Substitutions in a nanobody against dihydropteroate synthase

The binder covers one face of a helix, along with the neighbouring strand and loops, on dihydropteroate synthase from Enterobacteriaceae, an enzyme of folate synthesis. The target sequence may represent only part of the protein.

Target: IQGKGIVNSISMKEGVDAFIHHAKLLRRYGAAVVVMAFDEQGQADTRARKIEICRRAYKILTGEVGFPAEDIIFDLNIFAVATGIE

Starting nanobody: QVQLQESGGGLVQAGSSLRLACAATGSFSSIVIMGWYRQAPGKQRGMVAIIDSDGSANYADSVKGRFTISRDNAKNTVYLQMNSLKPEDTATYYCHAVALLADSSSGTLRLYWGQGTQVTVSS

The predicted pose of the binder on its target:
């Protein structure tokens, strides 16, 4: 979306409270955001963990934070790690 | 890719009910979240309700107790029952889905939007 800053990235690596704090700040500035597939246990290492982390992040962002869904971008680096595609 | 087809919008009087439906078709391995967003003229698109594949639902505060979202996983269809409609509910309602594509080995989730259906509530 032209004219809108994109922050790359935020994640739940430092916990849900920090994730929410950063997302609220970005929402206030009108930025789009890349969400990485990390939780408190680290980077997702399976397809199932990637889906669950992104599902959880989506629900927090669109619910508790009220982040515009059209401004959420899931991390394409999951692509490279999971498939070996360079 | 996923196509979303909405139906059920219209013009009604305040206090009336409407039921929206949206069917998802296309190439996907799973639809993780389905839901409804709305946009009134001059406003940003906002979440109305979303529902997970296990039936867990989240609602915007402005519609809690009046709107009910439900999902038929076998038909890949989401519904929005809208009761006690108010003029401030007037908007274009967009079907929304978060889906895993059928041909993706990476687990990439993509966001999809329908074309929208108009709901107009007159006083």
């Amino acid at each position: 979306i032209q004219g809108k800053g994109i922050v790359n990235s935020i994640s739940m690596k430092e916990g849900v409270d920090a994730f929410i704090h950063h997302a609220k700040l970005l929402r206030r500035y009108g930025a789009a955001v890349v969400v990485m597939a990390f939780d408190e246990q680290g980077q997702a290492d399976t397809r199932a963990r990637k889906i669950e982390i992104c599902r959880r992040a989506y629900k927090i962002l669109t619910g508790e934070v009220g982040f515009p869904a059209e401004d959420i971008i899931f991390d394409l680096n999951i692509f490279a790690v999971a498939t070996g595609i360079e | 890719q996923v196509q979303l087809q909405e139906s059920g919008g219209g013009l009604v009087q305040a206090g009336s009910s409407l039921r929206l439906a949206c069917a998802a078709t296309g190439s996907f391995s799973s639809i993780v979240i389905m839901g409804w967003y709305r946009q009134a003229p001059g406003k940003q698109r906002g979440m109305v309700a979303i529902i997970d594949s296990d039936g867990s639902a989240n609602y915007a505060d402005s519609v809690k107790g009046r709107f009910t979202i439900s999902r038929d996983n076998a038909k890949n269809t989401v519904y929005l029952q809208m009761n006690s409609l108010k003029p401030e509910d007037t908007a274009t309602y967009y079907c929304h889905a978060v889906a895993l594509l059928a041909d993706s080995s990476s687990g990439t989730l993509r966001l999809y939007w329908g074309q929208g259906t108009q709901v107009t509530v007159s006083s």

Residues are numbered sequentially along each chain, not by an antibody scheme. Every structure and every effect on binding described here is computed rather than measured. Each design is made from the best one so far, the incumbent, and compared with it.

1. Do S106V and L109Y together improve affinity for the target? Result: No, predicted affinity drops. In the starting CDR3, S106 grazes target K50, while L109 rests against target C54 and F74. The variant cannot be placed reliably on the target, and this pair alone does not show which substitution is responsible.

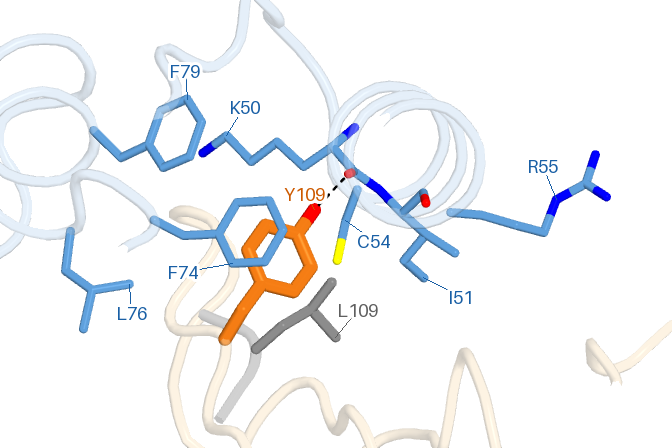
L109Y near target C54, F74 and L76, with the old side chain gray, the new one orange and target residues blue. Dashes in these pictures mark polar contacts in a single prediction; the text goes by what most predictions agree on, which may be fewer bonds.

2. Could G107L with T108S boost binding? Result: Yes, the pair is predicted to boost binding, and this design becomes the incumbent. Neither CDR3 position had a steady contact before. Now L107 lies against target R47 and L76, and its backbone hydrogen-bonds to target N77. S108 only brushes target L76, while binder L100 gains contact with target I51. The added leucine packing is a plausible cause, though the substitutions are not tested separately.

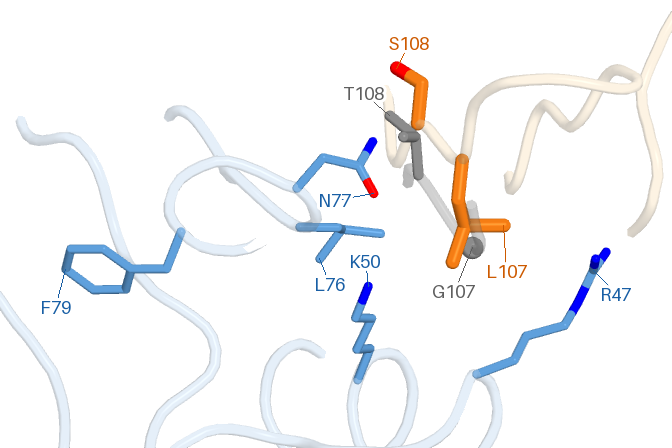
G107L and T108S beside target R47, L76 and N77.

3. True or false: H96E with S108Y strengthens binding? Result: False; modelled binding gets much weaker. In the incumbent's CDR3, H96 hydrogen-bonds to target Y58 and S108 skims target L76. No dependable complex emerges for the variant. Disturbing that hydrogen bond could be costly, but so could the bulk of the new tyrosine.

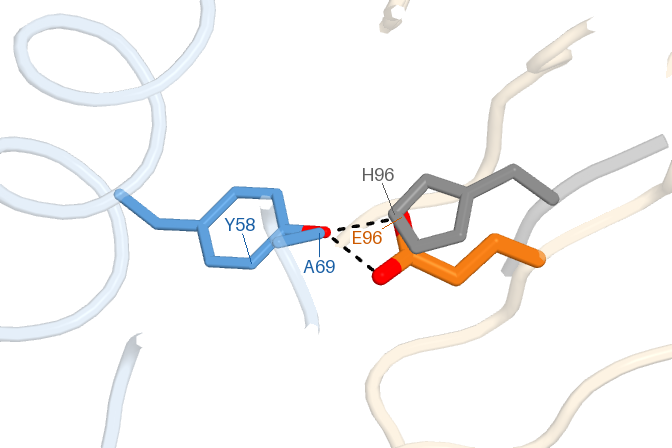
H96E with target Y58 and A69.

4. How would you rate V32T for affinity: positive, negative or null? Result: Negative, by prediction. V32 in CDR1 touches target I51 and R55, whereas threonine keeps only R55. Binder S29 also loses its hydrogen bond to target R47. Threonine trades a methyl group for a hydroxyl, which probably suits the nonpolar I51 less well.

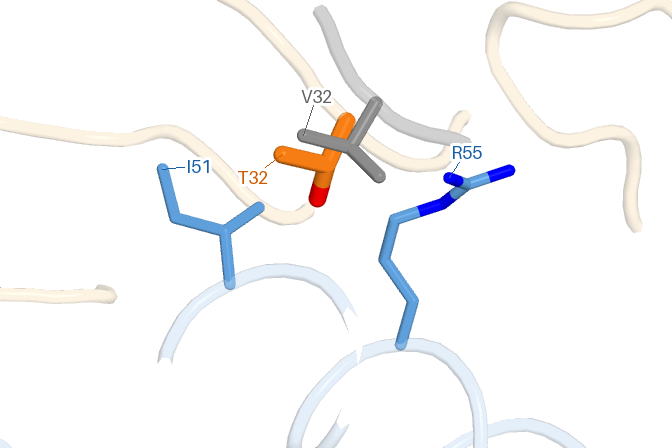
V32T beside target I51 and R55.

5. Is the effect of I33F with L107G positive, negative or null? Result: Negative for computed affinity. I33 in CDR1 sits against target R55 and Y58. L107 in CDR3 contacts target R47 and L76, with a backbone hydrogen bond to N77. The variant's position is uncertain. Glycine removes a packing side chain and phenylalanine may crowd the helix, so either could contribute.

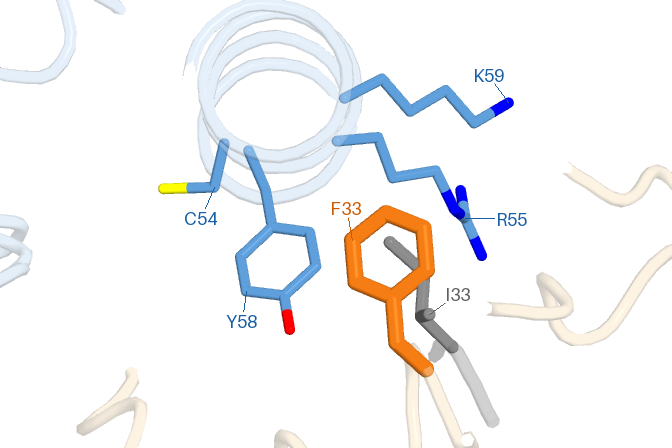
I33F near target R55, Y58 and K59.

6. Can you tell whether V98D improves affinity? Result: Predicted affinity drops sharply. V98 in CDR3 presses against target Y58, and with aspartate the model finds no convincing arrangement. A likely reason is the cost of stripping water from a charged group to set it against an aromatic ring.

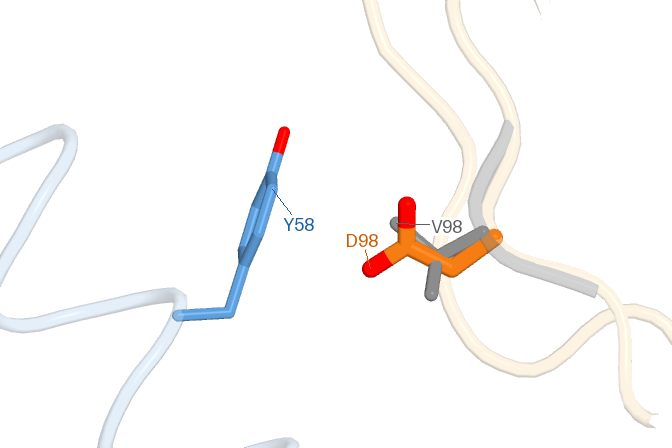
V98D laid onto the earlier design's pose, beside target Y58.

7. Could S53D boost binding? Result: Yes, binding is expected to improve, and S53D joins the incumbent. The CDR2 serine has no lasting contact, but aspartate forms a salt bridge with target R55. Framework W113 also picks up contact with target E70. The negative charge appears to complement this basic stretch of helix.

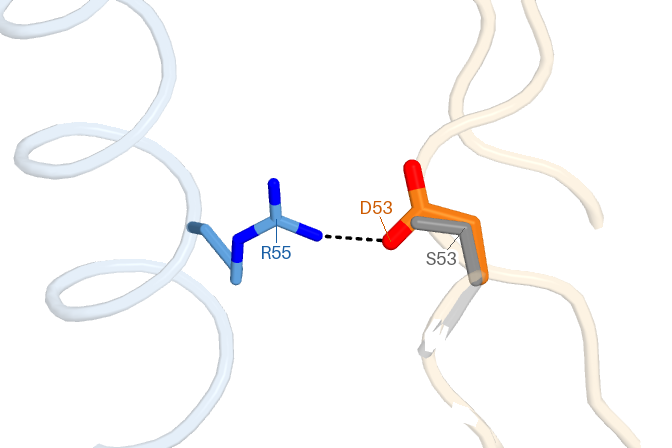
S53D with target R55.

8. True or false: I33R strengthens binding? Result: False; predicted binding is far weaker. I33 in CDR1 lies against target Y58, and the arginine variant has no reliable placement. A long, positive side chain probably fits poorly here, near the like charges of target R55 and K59.

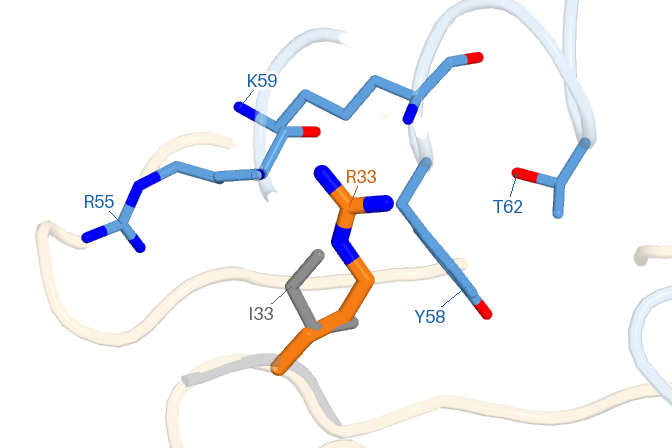
I33R laid onto the earlier design's pose, near target R55, Y58, K59 and T62.

9. Would you rate L109Y alone as positive, negative or null? Result: Strongly negative for modelled affinity. L109 in CDR3 nestles among target C54, F74 and L76. With tyrosine, the way the proteins meet is unresolved. This nonpolar patch seems to accommodate leucine much better than a larger ring tipped with a hydroxyl.

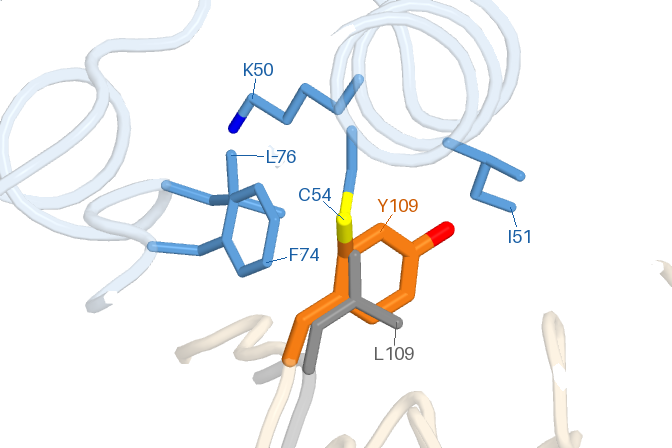
L109Y among target C54, F74 and L76.

10. Is the effect of I50F with D52N positive, negative or null? Result: Negative, with a large fall in predicted affinity. In the incumbent's CDR2, I50 contacts target Y58, while D52 leans on target R55 and forms a salt bridge with K59. The variant gives no trustworthy complex. Added bulk and lost charge arrive together, so this design cannot separate them.

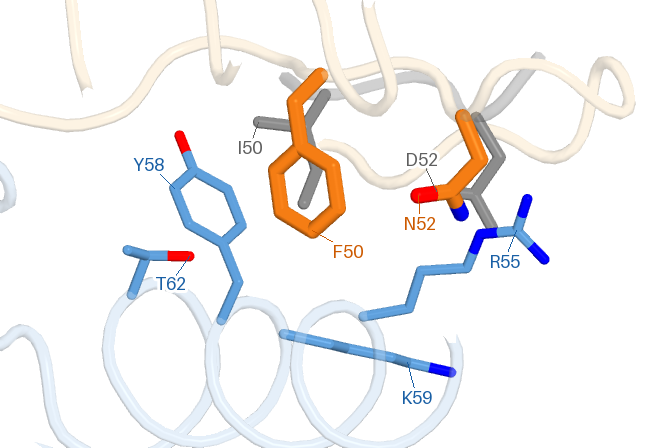
I50F and D52N near target R55, Y58 and K59.

11. Do S56F and L111W improve affinity? Result: No, computed affinity drops steeply. S56 in CDR2 just reaches target K59, and L111 in CDR3 fits against target A69 and F74. The variant's contacts cannot be assigned with confidence. Either large aromatic side chain might disrupt the fit.

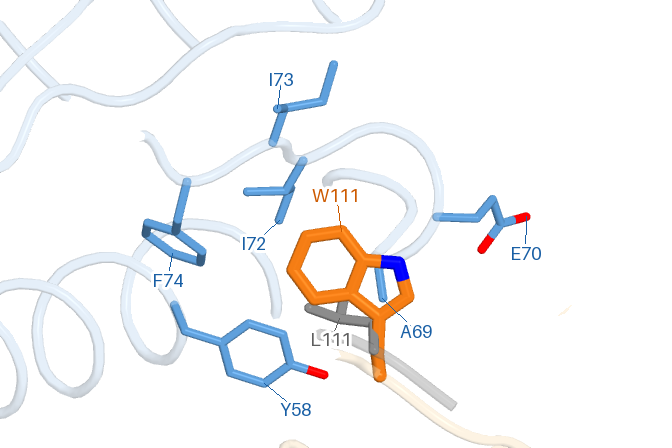
L111W near target A69, I72 and F74.

12. Could D52N by itself boost binding? Result: No, it is predicted to reduce binding greatly. D52 in CDR2 rests on target R55 and pairs with the charge of K59, whereas the asparagine variant has no well-defined docking position. The two side chains are similar in size, which points to charge as the important property. This substitution could account for the loss in design 10 without any harm from I50F.

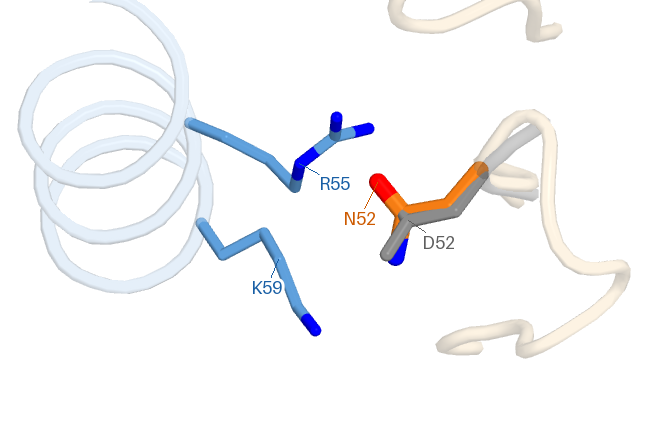
D52N with target R55 and K59.

13. True or false: I50V with L107F strengthens binding? Result: False; modelled binding gets weaker. In CDR2, the shorter valine scarcely reaches target Y58, where isoleucine packed. In CDR3, phenylalanine keeps leucine's contacts with target R47 and L76 and adds K50. Looser packing at Y58 may outweigh that addition, although neither substitution is isolated.

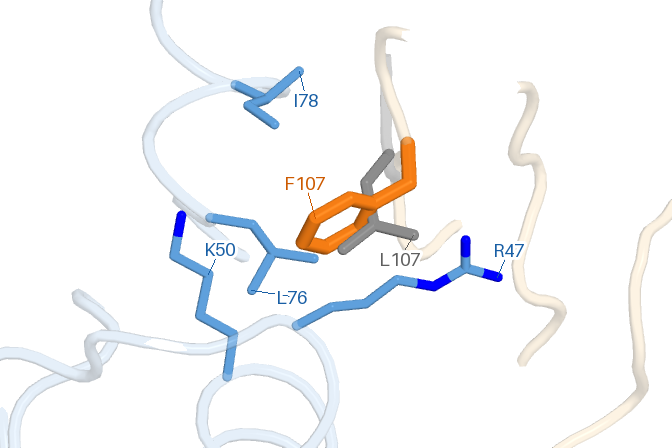
L107F beside target R47, K50 and L76.

14. How would you rate D54L with R110D: positive, negative or null? Result: Positive for predicted affinity, and both pass into the incumbent. D54 in CDR2 had no steady partner, but leucine lies against target R55. Binder S56 also gains a hydrogen bond to target K59. Position 110 in CDR3 has no stable contact before or after. Leucine may exploit arginine's hydrocarbon stem, but the contacts cannot tell us what R110D contributes.

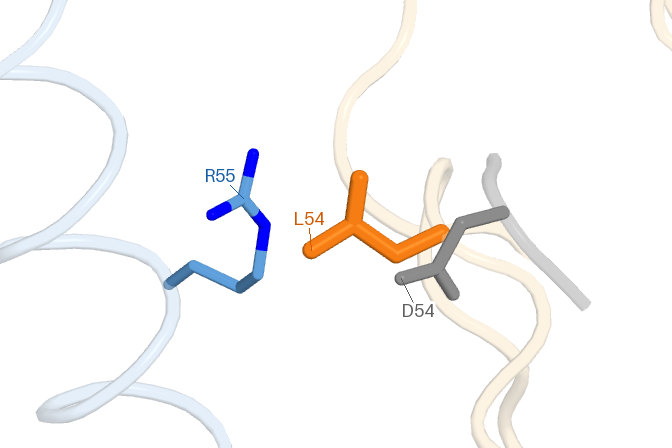
D54L with target R55.

15. Is the effect of the reversion D53S positive, negative or null? Result: Negative for expected affinity. Serine at this CDR2 position gives up the salt bridge to target R55 and makes no steady contact, although binder I50 gains one with target K59. Together with design 7, this supports a benefit from the charge pair.

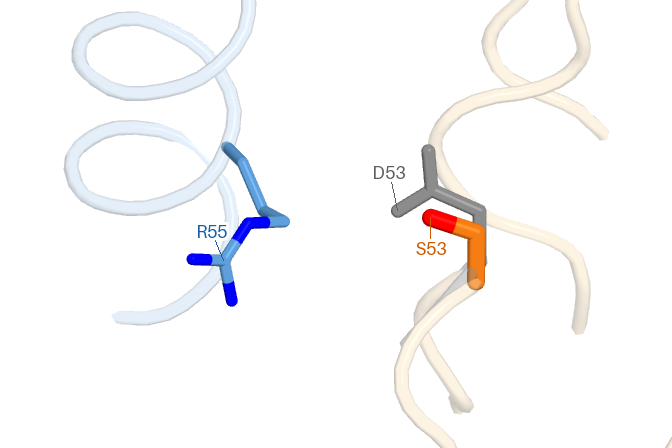
D53S beside target R55.

16. Does I50Y improve affinity? Result: Yes, predicted affinity improves, making this the new incumbent. The CDR2 tyrosine retains isoleucine's contact with target Y58, extends to K59 and hydrogen-bonds to T62. Binder D52 gains packing with target K59 and binder L100 with target R47, while binder S56 loses its hydrogen bond to K59. The ring probably supplies reach, and the hydroxyl a polar partner for T62.

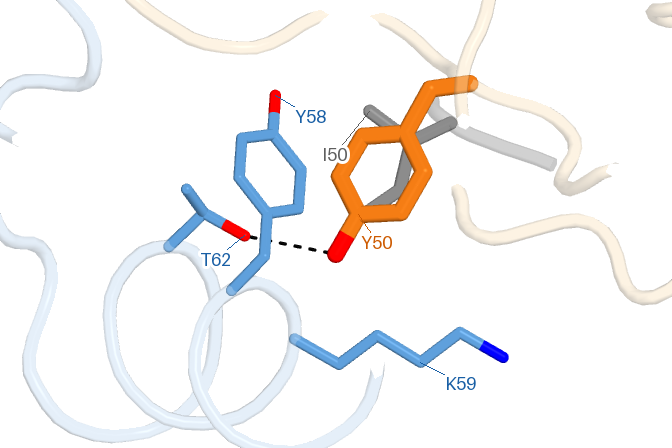
I50Y with target Y58, K59 and T62.

17. Could S30E with V98D boost binding? Result: No, computed binding is much reduced. S30 in CDR1 has no regular target contact, while V98 in CDR3 sits against target Y58. The variant cannot be positioned with confidence. V98D alone was very damaging in design 6, so it is the likely cause, and the effect of S30E remains unknown.

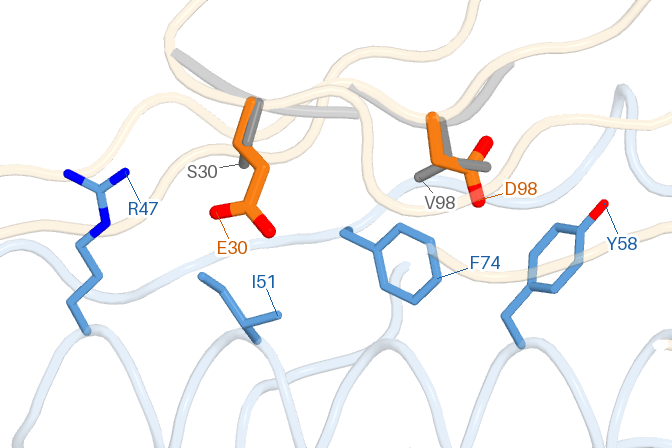
V98D and S30E laid onto the earlier design's pose, with target R47, I51, Y58 and F74.

18. True or false: D52F with L111I strengthens binding? Result: False; predicted binding gets far weaker. F52 in CDR2 still touches target R55 and K59 but cannot form the salt bridge. I111 in CDR3 keeps target F74 and adds I72. Binder Y50, L107 and L109 lose packing with target K59, L76 and F74, respectively, while binder S29 gains a hydrogen bond to target R47 and binder H96 gains packing with target Y58. Lost charge is a reasonable explanation given D52N, though L111I may contribute.

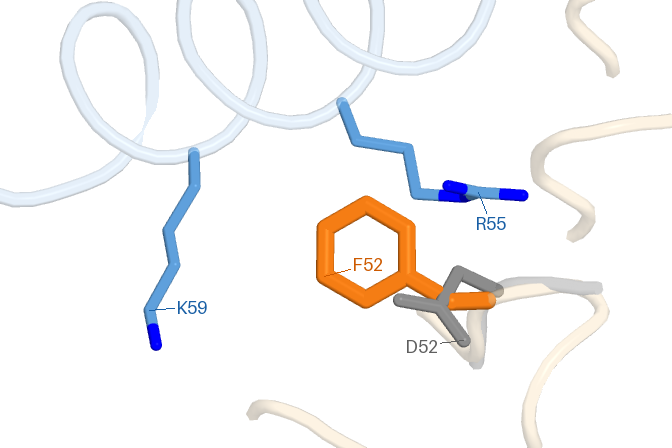
D52F beside target R55 and K59.

The best overall is design 16, which carries I50Y, S53D, D54L, G107L, T108S and R110D. Its interface is modelled with confidence, and it is predicted to bind far better than the starting nanobody.

Final sequence: QVQLQESGGGLVQAGSSLRLACAATGSFSSIVIMGWYRQAPGKQRGMVAYIDDLGSANYADSVKGRFTISRDNAKNTVYLQMNSLKPEDTATYYCHAVALLADSSSLSLDLYWGQGTQVTVSS

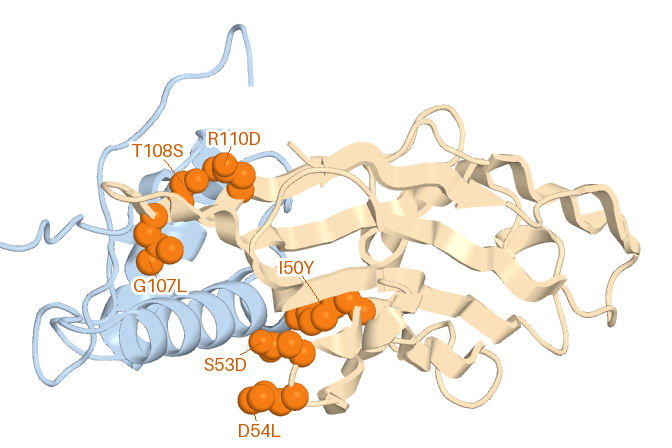
The whole final complex, with the target pale blue, the binder pale orange and side chains that differ from the start as orange spheres.

Against the target's basic R55 and K59, the predictions favor aspartates at binder positions 52 and 53. They also favor tyrosine at 50, reaching across target Y58, K59 and T62. Leucine at 54 adds packing against target R55, although its apparent benefit is seen only alongside R110D.

Elsewhere, the predictions mostly favor aliphatic side chains of moderate size. Binder V32 meets target I51, while binder I33 and V98 lie against target Y58, which also hydrogen-bonds with binder Y37 and H96. The CDR3 leucines at 100, 107, 109 and 111 cover target R47, I51, C54, F74 and L76, and framework W113 covers target A69 and E70.

The predictions argue against removing the negative charge at binder position 52 or 53, placing arginine at 33 or aspartate at 98, making 32 polar with threonine, or enlarging 109 to tyrosine. H96E and L111W also warrant caution, although each appears only in a pair. On this surface, charge seems to help where it meets an opposite charge and to hurt where it replaces nonpolar packing.